Engineer: The target is a DUF1844 domain-containing protein: MSDDFLGDELDGSGHADGDSTALSEAQAALDDARRRIAEAPAQVVVVNHVMGLYELAAIHLSSTPPKLTEASLAIDAMAAIVERLGERLGEHTETMRDALGNIQMVFVALQSKQG

The starting binder is an antibody Fv: VH: EVQLVESGGGLVQPGGSLRLSCAASGFLFMLFKMNWVRQAPGKGLEWVGEIKTQHSGFTTHYAESVKGRFTISRDDSKNSLYLQMNSLKTEDTAVYYCARQRIVLKSGGGYAQTVDPWGQGTTVTVSS VL: DIVMTQTPLSLSVTPGQPASISCKSSQSLYDELYGTLLNWVLQKPGQSPQRLIYEVSNRASGVPDRFSGSGSGTDFTLKISRVEAEDVGVYYCMQLYSLITFGQGTKLEIK

A model of the two together, with the target as the first chain:
Amino acid sequence: MSDDFLGDELDGSGHADGDSTALSEAQAALDDARRRIAEAPAQVVVVNHVMGLYELAAIHLSSTPPKLTEASLAIDAMAAIVERLGERLGEHTETMRDALGNIQMVFVALQSKQG
Amino acid sequence: EVQLVESGGGLVQPGGSLRLSCAASGFLFMLFKMNWVRQAPGKGLEWVGEIKTQHSGFTTHYAESVKGRFTISRDDSKNSLYLQMNSLKTEDTAVYYCARQRIVLKSGGGYAQTVDPWGQGTTVTVSS
Amino acid sequence: DIVMTQTPLSLSVTPGQPASISCKSSQSLYDELYGTLLNWVLQKPGQSPQRLIYEVSNRASGVPDRFSGSGSGTDFTLKISRVEAEDVGVYYCMQLYSLITFGQGTKLEIK
């Protein structure tokens, strides 16, 4: 899997040691992450998860051959959230609907080619 | 391998027309917004325009310098992007690149956008 | 249009020494979904552009850790901690917030 599909461009400067300094730094990072989530509007956090489902679908659709069963699970999960929440996604509503429609259309196109 | 390959460049007189092609391979072309970018000799990069996906109605946007003269299109069944250039001017002389725009998952969570790959470019020379 | 301004436009560096390139945008590039839509692109001599940094500070795959990006708001910086001969080329900042625009480019040379 390459970096051209929301892939594994995970870029961390990991600490090589597991000593007490590393544990202290890990705890501070965890506390900071929890604070950021608590301060962010839930709407924004939910939209980020929906985009994660979009990425999962895109990865499976981009496989050779496409992994349609895996992609359909991600697409259905995305659809369930977007359709259930509707305008509760606020200013991101149309972006999420557009993303869902795009990935659904790609799924159908690839499905029709599978023999 | 993810790849974009431009073709169709050449020598043309002012007022003429030329059609560039960009062939995509190694990725699901229909999923992505595509861009044309050009570079005049000895100059920097200049965005030419974009074309969105079928779901977005293949909507296009253009730099003011080319609006009304250039038309971007795509054929998802052929994994191909096109640039039709009409009423060419000497200032349109450049290397023309196609490039894919995409979403990237960041380490640590969240999303970003980036542009890759870029093609190798095709040269357009507009000269009397 | 969002204007991107790079300084310096040309930089001559002794091998092994650091380099720093500034990029300023005419408005904020922050998006709630995608973060700060600022990328860095490198064009080596005779080559097409290639992705270097995305979302201010994230190195593209294969980019050495001597490259780092930073900044917020409208002010961004690309740093090379120790310049090597292979780093020569033109560096562009690129915004993706509203269409695409590039800085003027910074030509990096070895002296």

How does it sit on the target?

Analyst: The structures and outcomes here are all computed predictions, not measurements. HC and LC mark the binder's heavy and light chains, each numbered sequentially.

The Fv lies mainly against the target's helices. In CDR-H1, HC Leu28, Met30 and Leu31 cover a hydrophobic patch formed by target Ala58, Leu61, Val106, Ala109 and Leu110. In CDR-H2, HC Thr53, Gln54 and His55 gather around target Asn102 and Met105. In CDR-H3, HC Tyr111 rests on target Asn48, Met51 and Gly52. In CDR-L1, LC Glu32 and Leu33 meet target Val44, Val47, Met51 and His92.

Engineer: Is it true that the LC S61F variant binds more poorly than the start?

Analyst: No, predicted binding is comparable. LC Ser61, in CDR-L2, only grazes target Asp3, and phenylalanine finds no lasting partner for its ring. HC Tyr111 also stops packing against target Gly52, at no evident cost. The start remains the best design so far.

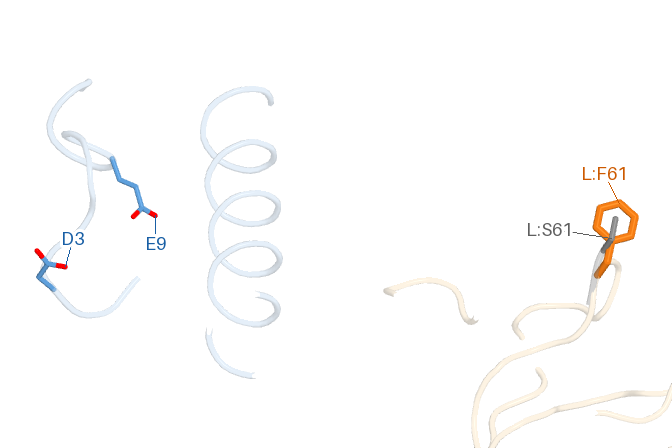
LC S61F near target Asp3 and Glu9, with the old side chain in gray, the new one in orange and target residues in blue. In every panel, a dashed line is a polar contact in that particular model; the discussion ignores those that don't recur across predictions.

Engineer: Is HC R102K likely to make the binder stickier?

Analyst: No, it is expected to be unchanged, and the edit is dropped. HC Arg102, in CDR-H3, brushes target Asp3 and Asp4. Lysine keeps the positive charge but loses those faint contacts, which suggests they contribute little.

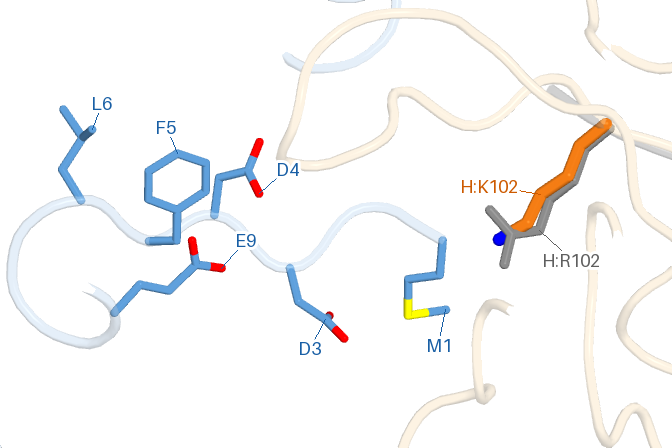
HC R102K with the target's N-terminal residues, including Asp3, Asp4 and Phe5.

Engineer: Does HC R100S make a better or a worse binder?

Analyst: Neither, in the prediction, so arginine stays. Neither side chain holds the target from this CDR-H3 position. The pose shifts, with HC Leu31 gaining contact with target Val106 and LC Glu32 losing its hydrogen bond to target His92, changes that may offset each other.

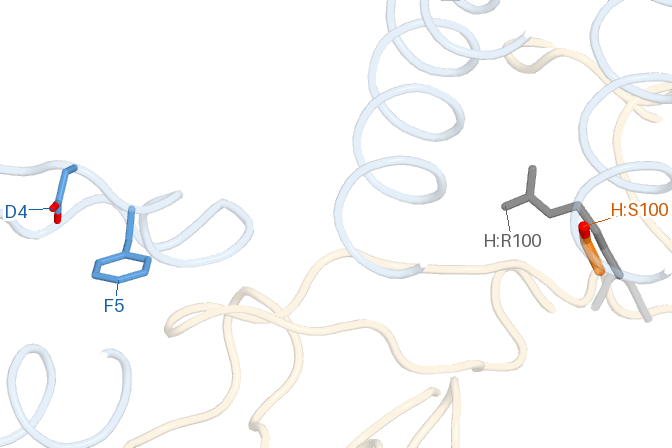
HC R100S with target Asp4 and Phe5.

Engineer: Predict the effect of LC Y54N on complex formation.

Analyst: It is predicted to be essentially unaffected. This framework position makes no consistent contact as either tyrosine or asparagine, so removing the ring takes nothing directly from the interface. Elsewhere, HC Tyr111 no longer presses on target Gly52. The edit is not kept.

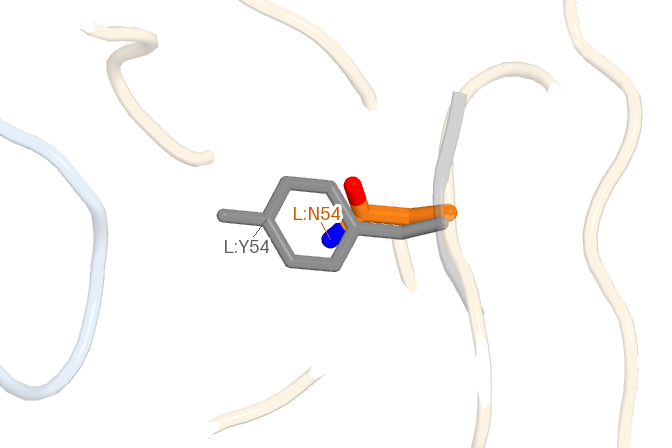
LC Y54N, with the old binder overlaid on the new pose and no target residue close enough to draw.

Engineer: Is HC S107N a gain, a loss or neutral for binding?

Analyst: Neutral, as modelled. HC Ser107, in CDR-H3, has no stable partner, while asparagine reaches target Asp11 in a shifted pose. That contact lies outside the main helical site and apparently adds little, so serine stays.

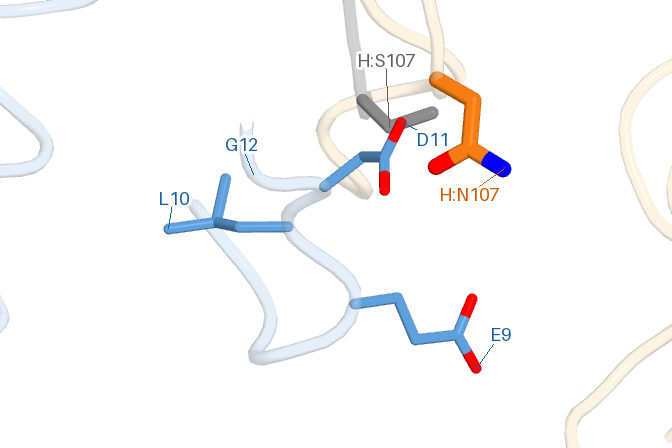
HC S107N with target Glu9, Leu10, Asp11 and Gly12.

Engineer: Will the target be bound less tightly after LC E32S?

Analyst: No, more tightly, by prediction. LC Glu32 lies against target Val44 and hydrogen-bonds to His92, but it also puts a negative charge beside target Glu91. The small, neutral serine hydrogen-bonds to Glu91 instead. Replacing repulsion with a polar partnership plausibly outweighs the contacts given up, which include the bond from HC His55 to the backbone of target Asp98 as the pose shifts. This becomes the best design so far.

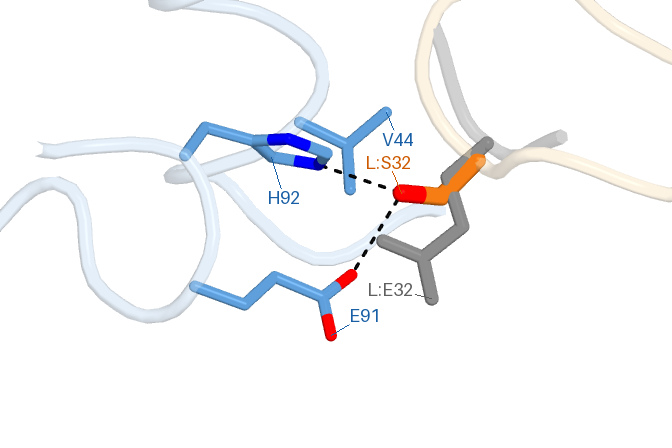
LC E32S with target Val44, Glu91 and His92.

Engineer: Is it true that adding HC G108L gives poorer binding than the best design so far?

Analyst: No, computed binding is comparable. HC Gly108, in CDR-H3, has no regular contact, and leucine merely skims target Arg36. The pose moves and HC His55 regains its bond to the backbone of target Asp98, without a net benefit. Glycine stays.

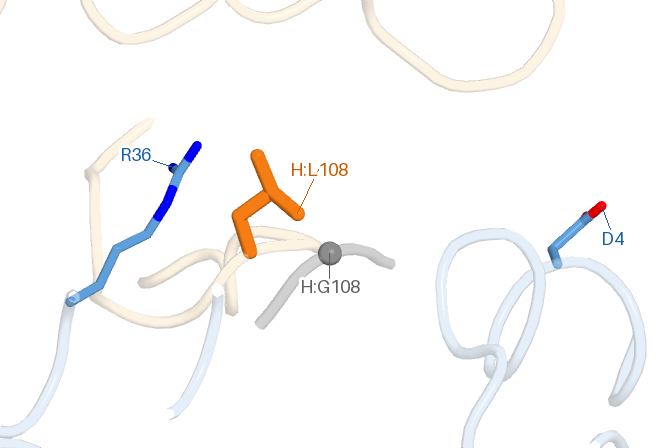
HC G108L with target Asp4 and Arg36.

Engineer: Is HC R102E likely to make the binder stickier?

Analyst: Yes, it is predicted to be stickier. In this background neither arginine nor glutamate makes a persistent contact, so direct interactions do not explain the result. The pose shifts, and neighbouring HC Ile103 settles against target Met51. Since lysine makes no difference in the starting design, reversing the charge may be what repositions the loop. The edit is carried forward with LC E32S.

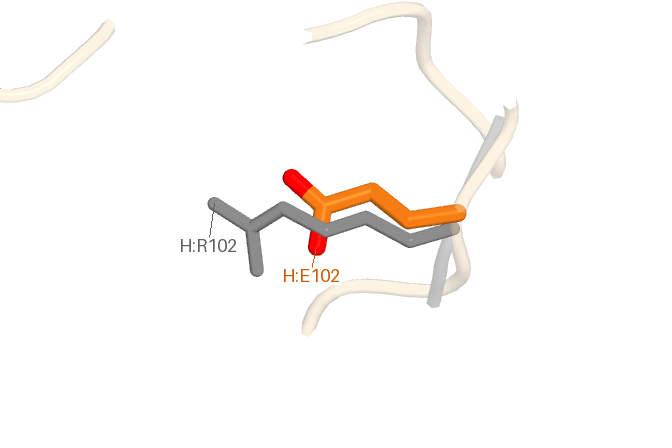
HC R102E, with no target residue close enough to draw.

Engineer: Does HC Y111I make a better or a worse binder?

Analyst: A far worse one, according to the prediction. HC Tyr111 rests on target Met51 and hydrogen-bonds to the backbone of Gly52. Isoleucine keeps the Met51 contact but has neither a ring nor a hydrogen-bond donor in its side chain, which probably matters against this helix. New contacts from HC Leu31, His55 and Leu105 do not compensate, and the edit is rejected.

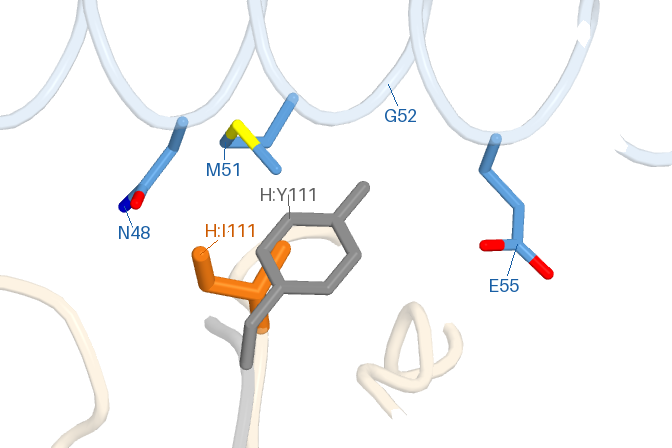
HC Y111I with target Asn48, Met51, Gly52 and Glu55.

Engineer: What does LC L33Q do to complex formation?

Analyst: Complex formation is predicted to be disfavoured. LC Leu33 now sits loosely among target Val47, Met51, His92, Thr95 and Met96, a largely hydrophobic group. Glutamine hydrogen-bonds to Thr95, and HC Leu31 and Leu105 gain some packing. However, HC Ile103 leaves target Met51, and the hydrogen bonds from HC Tyr111 to target Gly52 and from LC Ser32 to target Glu91 disappear. The polar replacement seems to disturb more than it adds, so leucine stays.

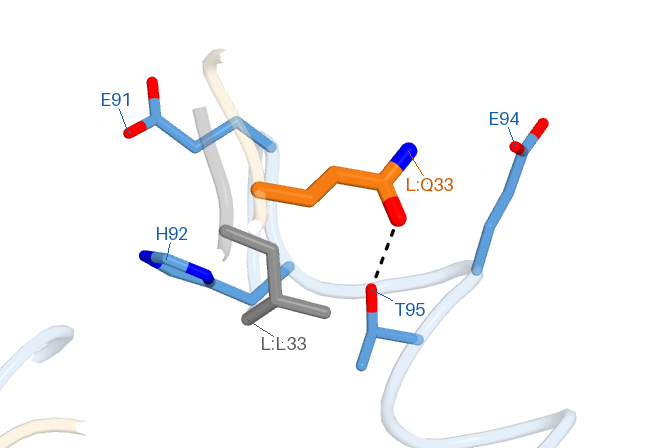
LC L33Q with target Glu91, His92, Glu94 and Thr95, the old binder overlaid on the new pose.

Engineer: With HC R102E now present, is HC G108L a gain, a loss or neutral?

Analyst: A predicted loss, so it is not kept. Here glycine lightly touches target Arg36, leucine holds on to nothing, and HC Ile103 comes away from target Met51. That packing only appears with HC R102E, which may be why the same edit is harmless without it.

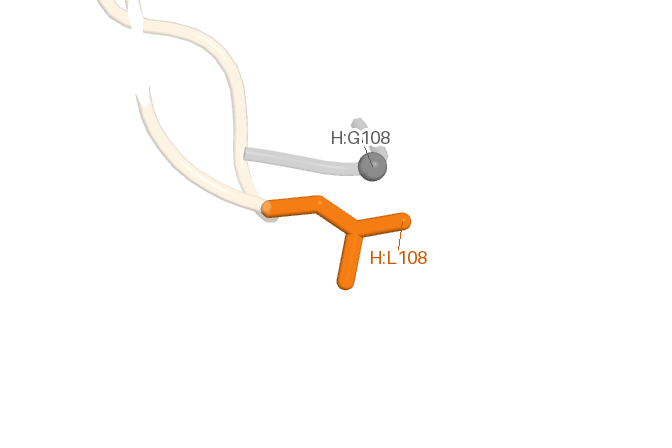
HC G108L, with the old binder overlaid on the new pose and no target residue close enough to draw.

Engineer: Will the target be bound less tightly after HC Q54K?

Analyst: No, about equally tightly in the model. Both glutamine and lysine lean on target Met105 from CDR-H2. The contact probably relies on the hydrocarbon stretch they share, with the tip mattering little. Glutamine stays.

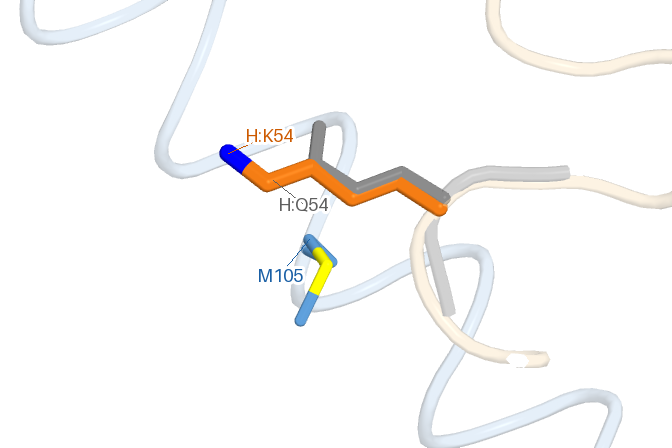
HC Q54K with target Met105.

Engineer: Is it true that the HC G108I variant binds more poorly than the best design so far?

Analyst: Yes, that is the prediction, and glycine stays again. Isoleucine trades a glancing contact with target Arg36 for equally faint ones with Ile37, Ala40 and Asn48. As the pose shifts, HC Leu31 and Leu105 gain packing, but HC Ile103 loses target Met51 and HC Tyr111 loses its bond to target Gly52. As with leucine, bulk here seems to upset this arrangement of CDR-H3.

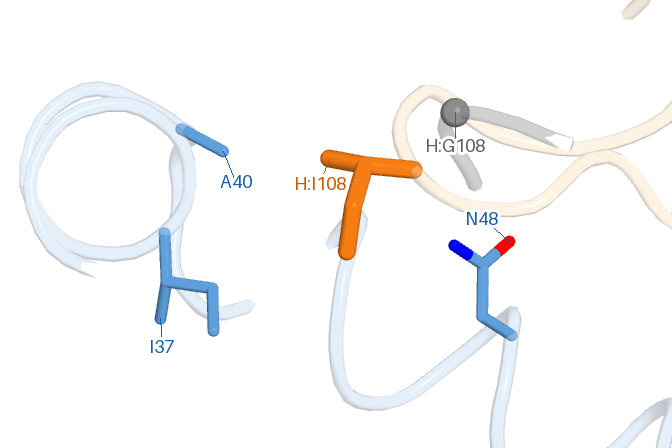
HC G108I with target Ile37, Ala40 and Asn48, the old binder overlaid on the new pose.

Engineer: Is HC Y111W likely to make the binder stickier?

Analyst: Yes, it is expected to be stickier. Where tyrosine touches target Met51 and bonds to the Gly52 backbone, tryptophan spreads across Asn48, Met51, Gly52 and Glu55 and hydrogen-bonds to the Asn48 backbone. The order of tryptophan, then tyrosine, then isoleucine suggests that this helix face suits a broad aromatic ring with a donor. Target Gly52, having no side chain, would leave such a ring room to lie close. This is now the best design so far.

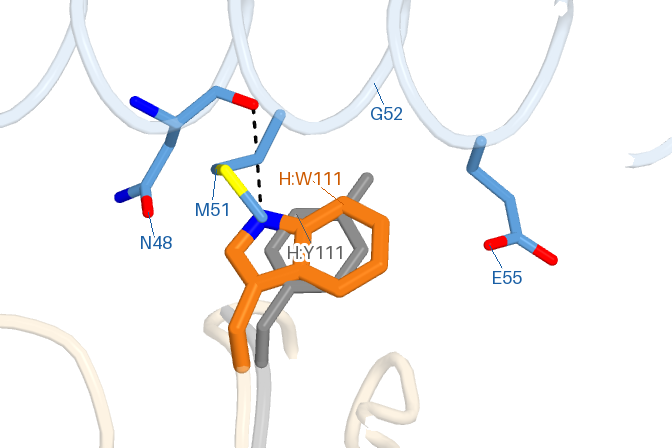
HC Y111W with target Asn48, Met51, Gly52 and Glu55.

Engineer: Does HC M30V make a better or a worse binder?

Analyst: A much worse binder, as computed. HC Met30 spans target Val106 and Ala109, whereas the shorter, branched valine reaches only Val106. The pose shifts, and the backbone of HC Leu31 loses a hydrogen bond to target Asn102. This position appears to need reach as well as hydrophobicity, so methionine stays.

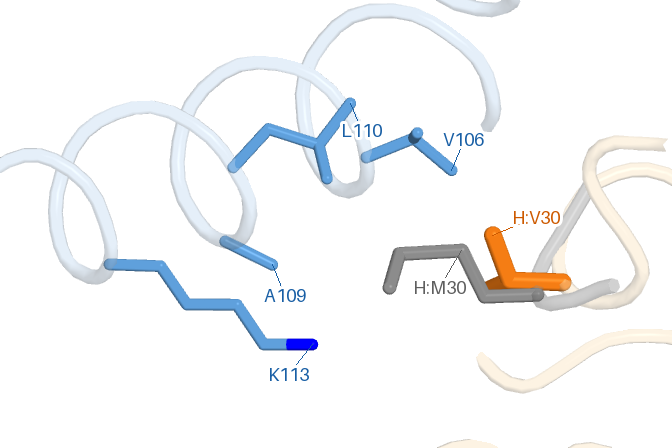
HC M30V with target Val106, Ala109, Leu110 and Lys113.

Engineer: Predict the effect of HC L28R on complex formation.

Analyst: It is predicted to be disfavoured. HC Leu28 nestles among target Leu61, Ser62, Val106 and Leu110. Arginine still touches Ser62 and Leu110 and adds hydrogen bonds to the backbones of Leu61 and Ser63, but it gives up packing against Leu61 and Val106. The new bonds probably cannot repay the lost hydrophobic fit, and the edit is dropped.

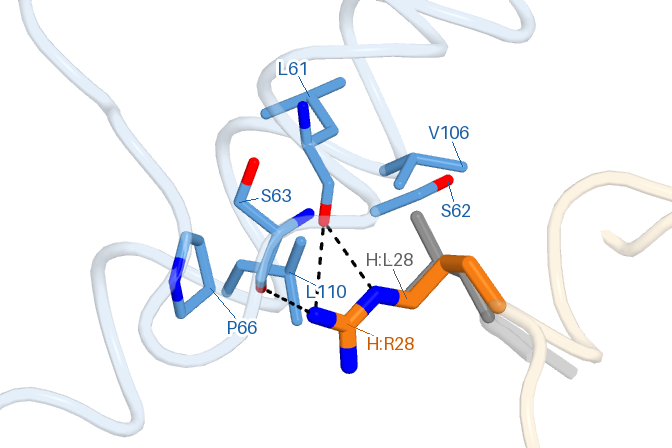
HC L28R with target Leu61, Ser62, Ser63, Val106 and Leu110.

Engineer: Which design ranks highest overall?

Analyst: The variant with LC E32S + HC R102E + HC Y111W. It is predicted to bind far better than the start, with moderate confidence in the modelled interface.

Its sequence is: VH: EVQLVESGGGLVQPGGSLRLSCAASGFLFMLFKMNWVRQAPGKGLEWVGEIKTQHSGFTTHYAESVKGRFTISRDDSKNSLYLQMNSLKTEDTAVYYCARQEIVLKSGGGWAQTVDPWGQGTTVTVSS VL: DIVMTQTPLSLSVTPGQPASISCKSSQSLYDSLYGTLLNWVLQKPGQSPQRLIYEVSNRASGVPDRFSGSGSGTDFTLKISRVEAEDVGVYYCMQLYSLITFGQGTKLEIK

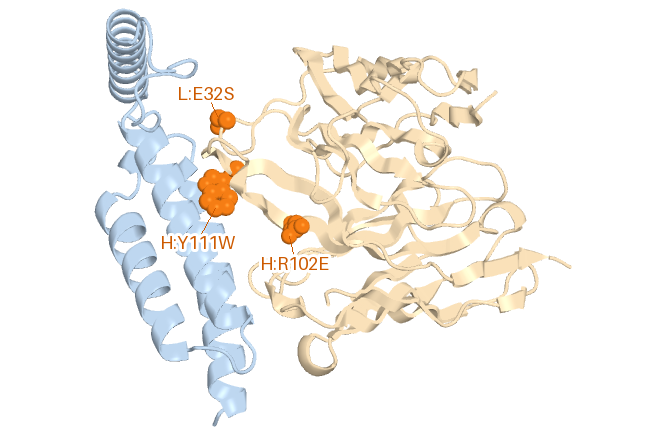
The whole final complex, with the target in pale blue, the binder in pale orange and the side chains that differ from the start as orange spheres.

Engineer: What does this target want from a binder?

Analyst: The predictions favour hydrophobic cover of the patch around target Val106, with leucine at HC 28 and the long methionine at HC 30. Alongside, HC Leu31 contacts target Ala58 and Ile103, and HC Thr53 and His55 hold target Asn102, though no variant tests those positions. Over target Asn48 to Glu55, a large aromatic that can donate a hydrogen bond fares best at HC 111. Beside target Glu91, the preference is for a small, neutral, polar residue at LC 32, with leucine next to it at LC 33. Glutamate at HC 102 and glycine at HC 108 seem to help indirectly, perhaps by keeping HC Ile103 on target Met51.

They argue against a negative charge facing target Glu91, shorter branched side chains at HC 30 or HC 111, bulk at HC 108 once HC Glu102 is present, and trading leucine for a hydrogen bond at HC 28 or LC 33.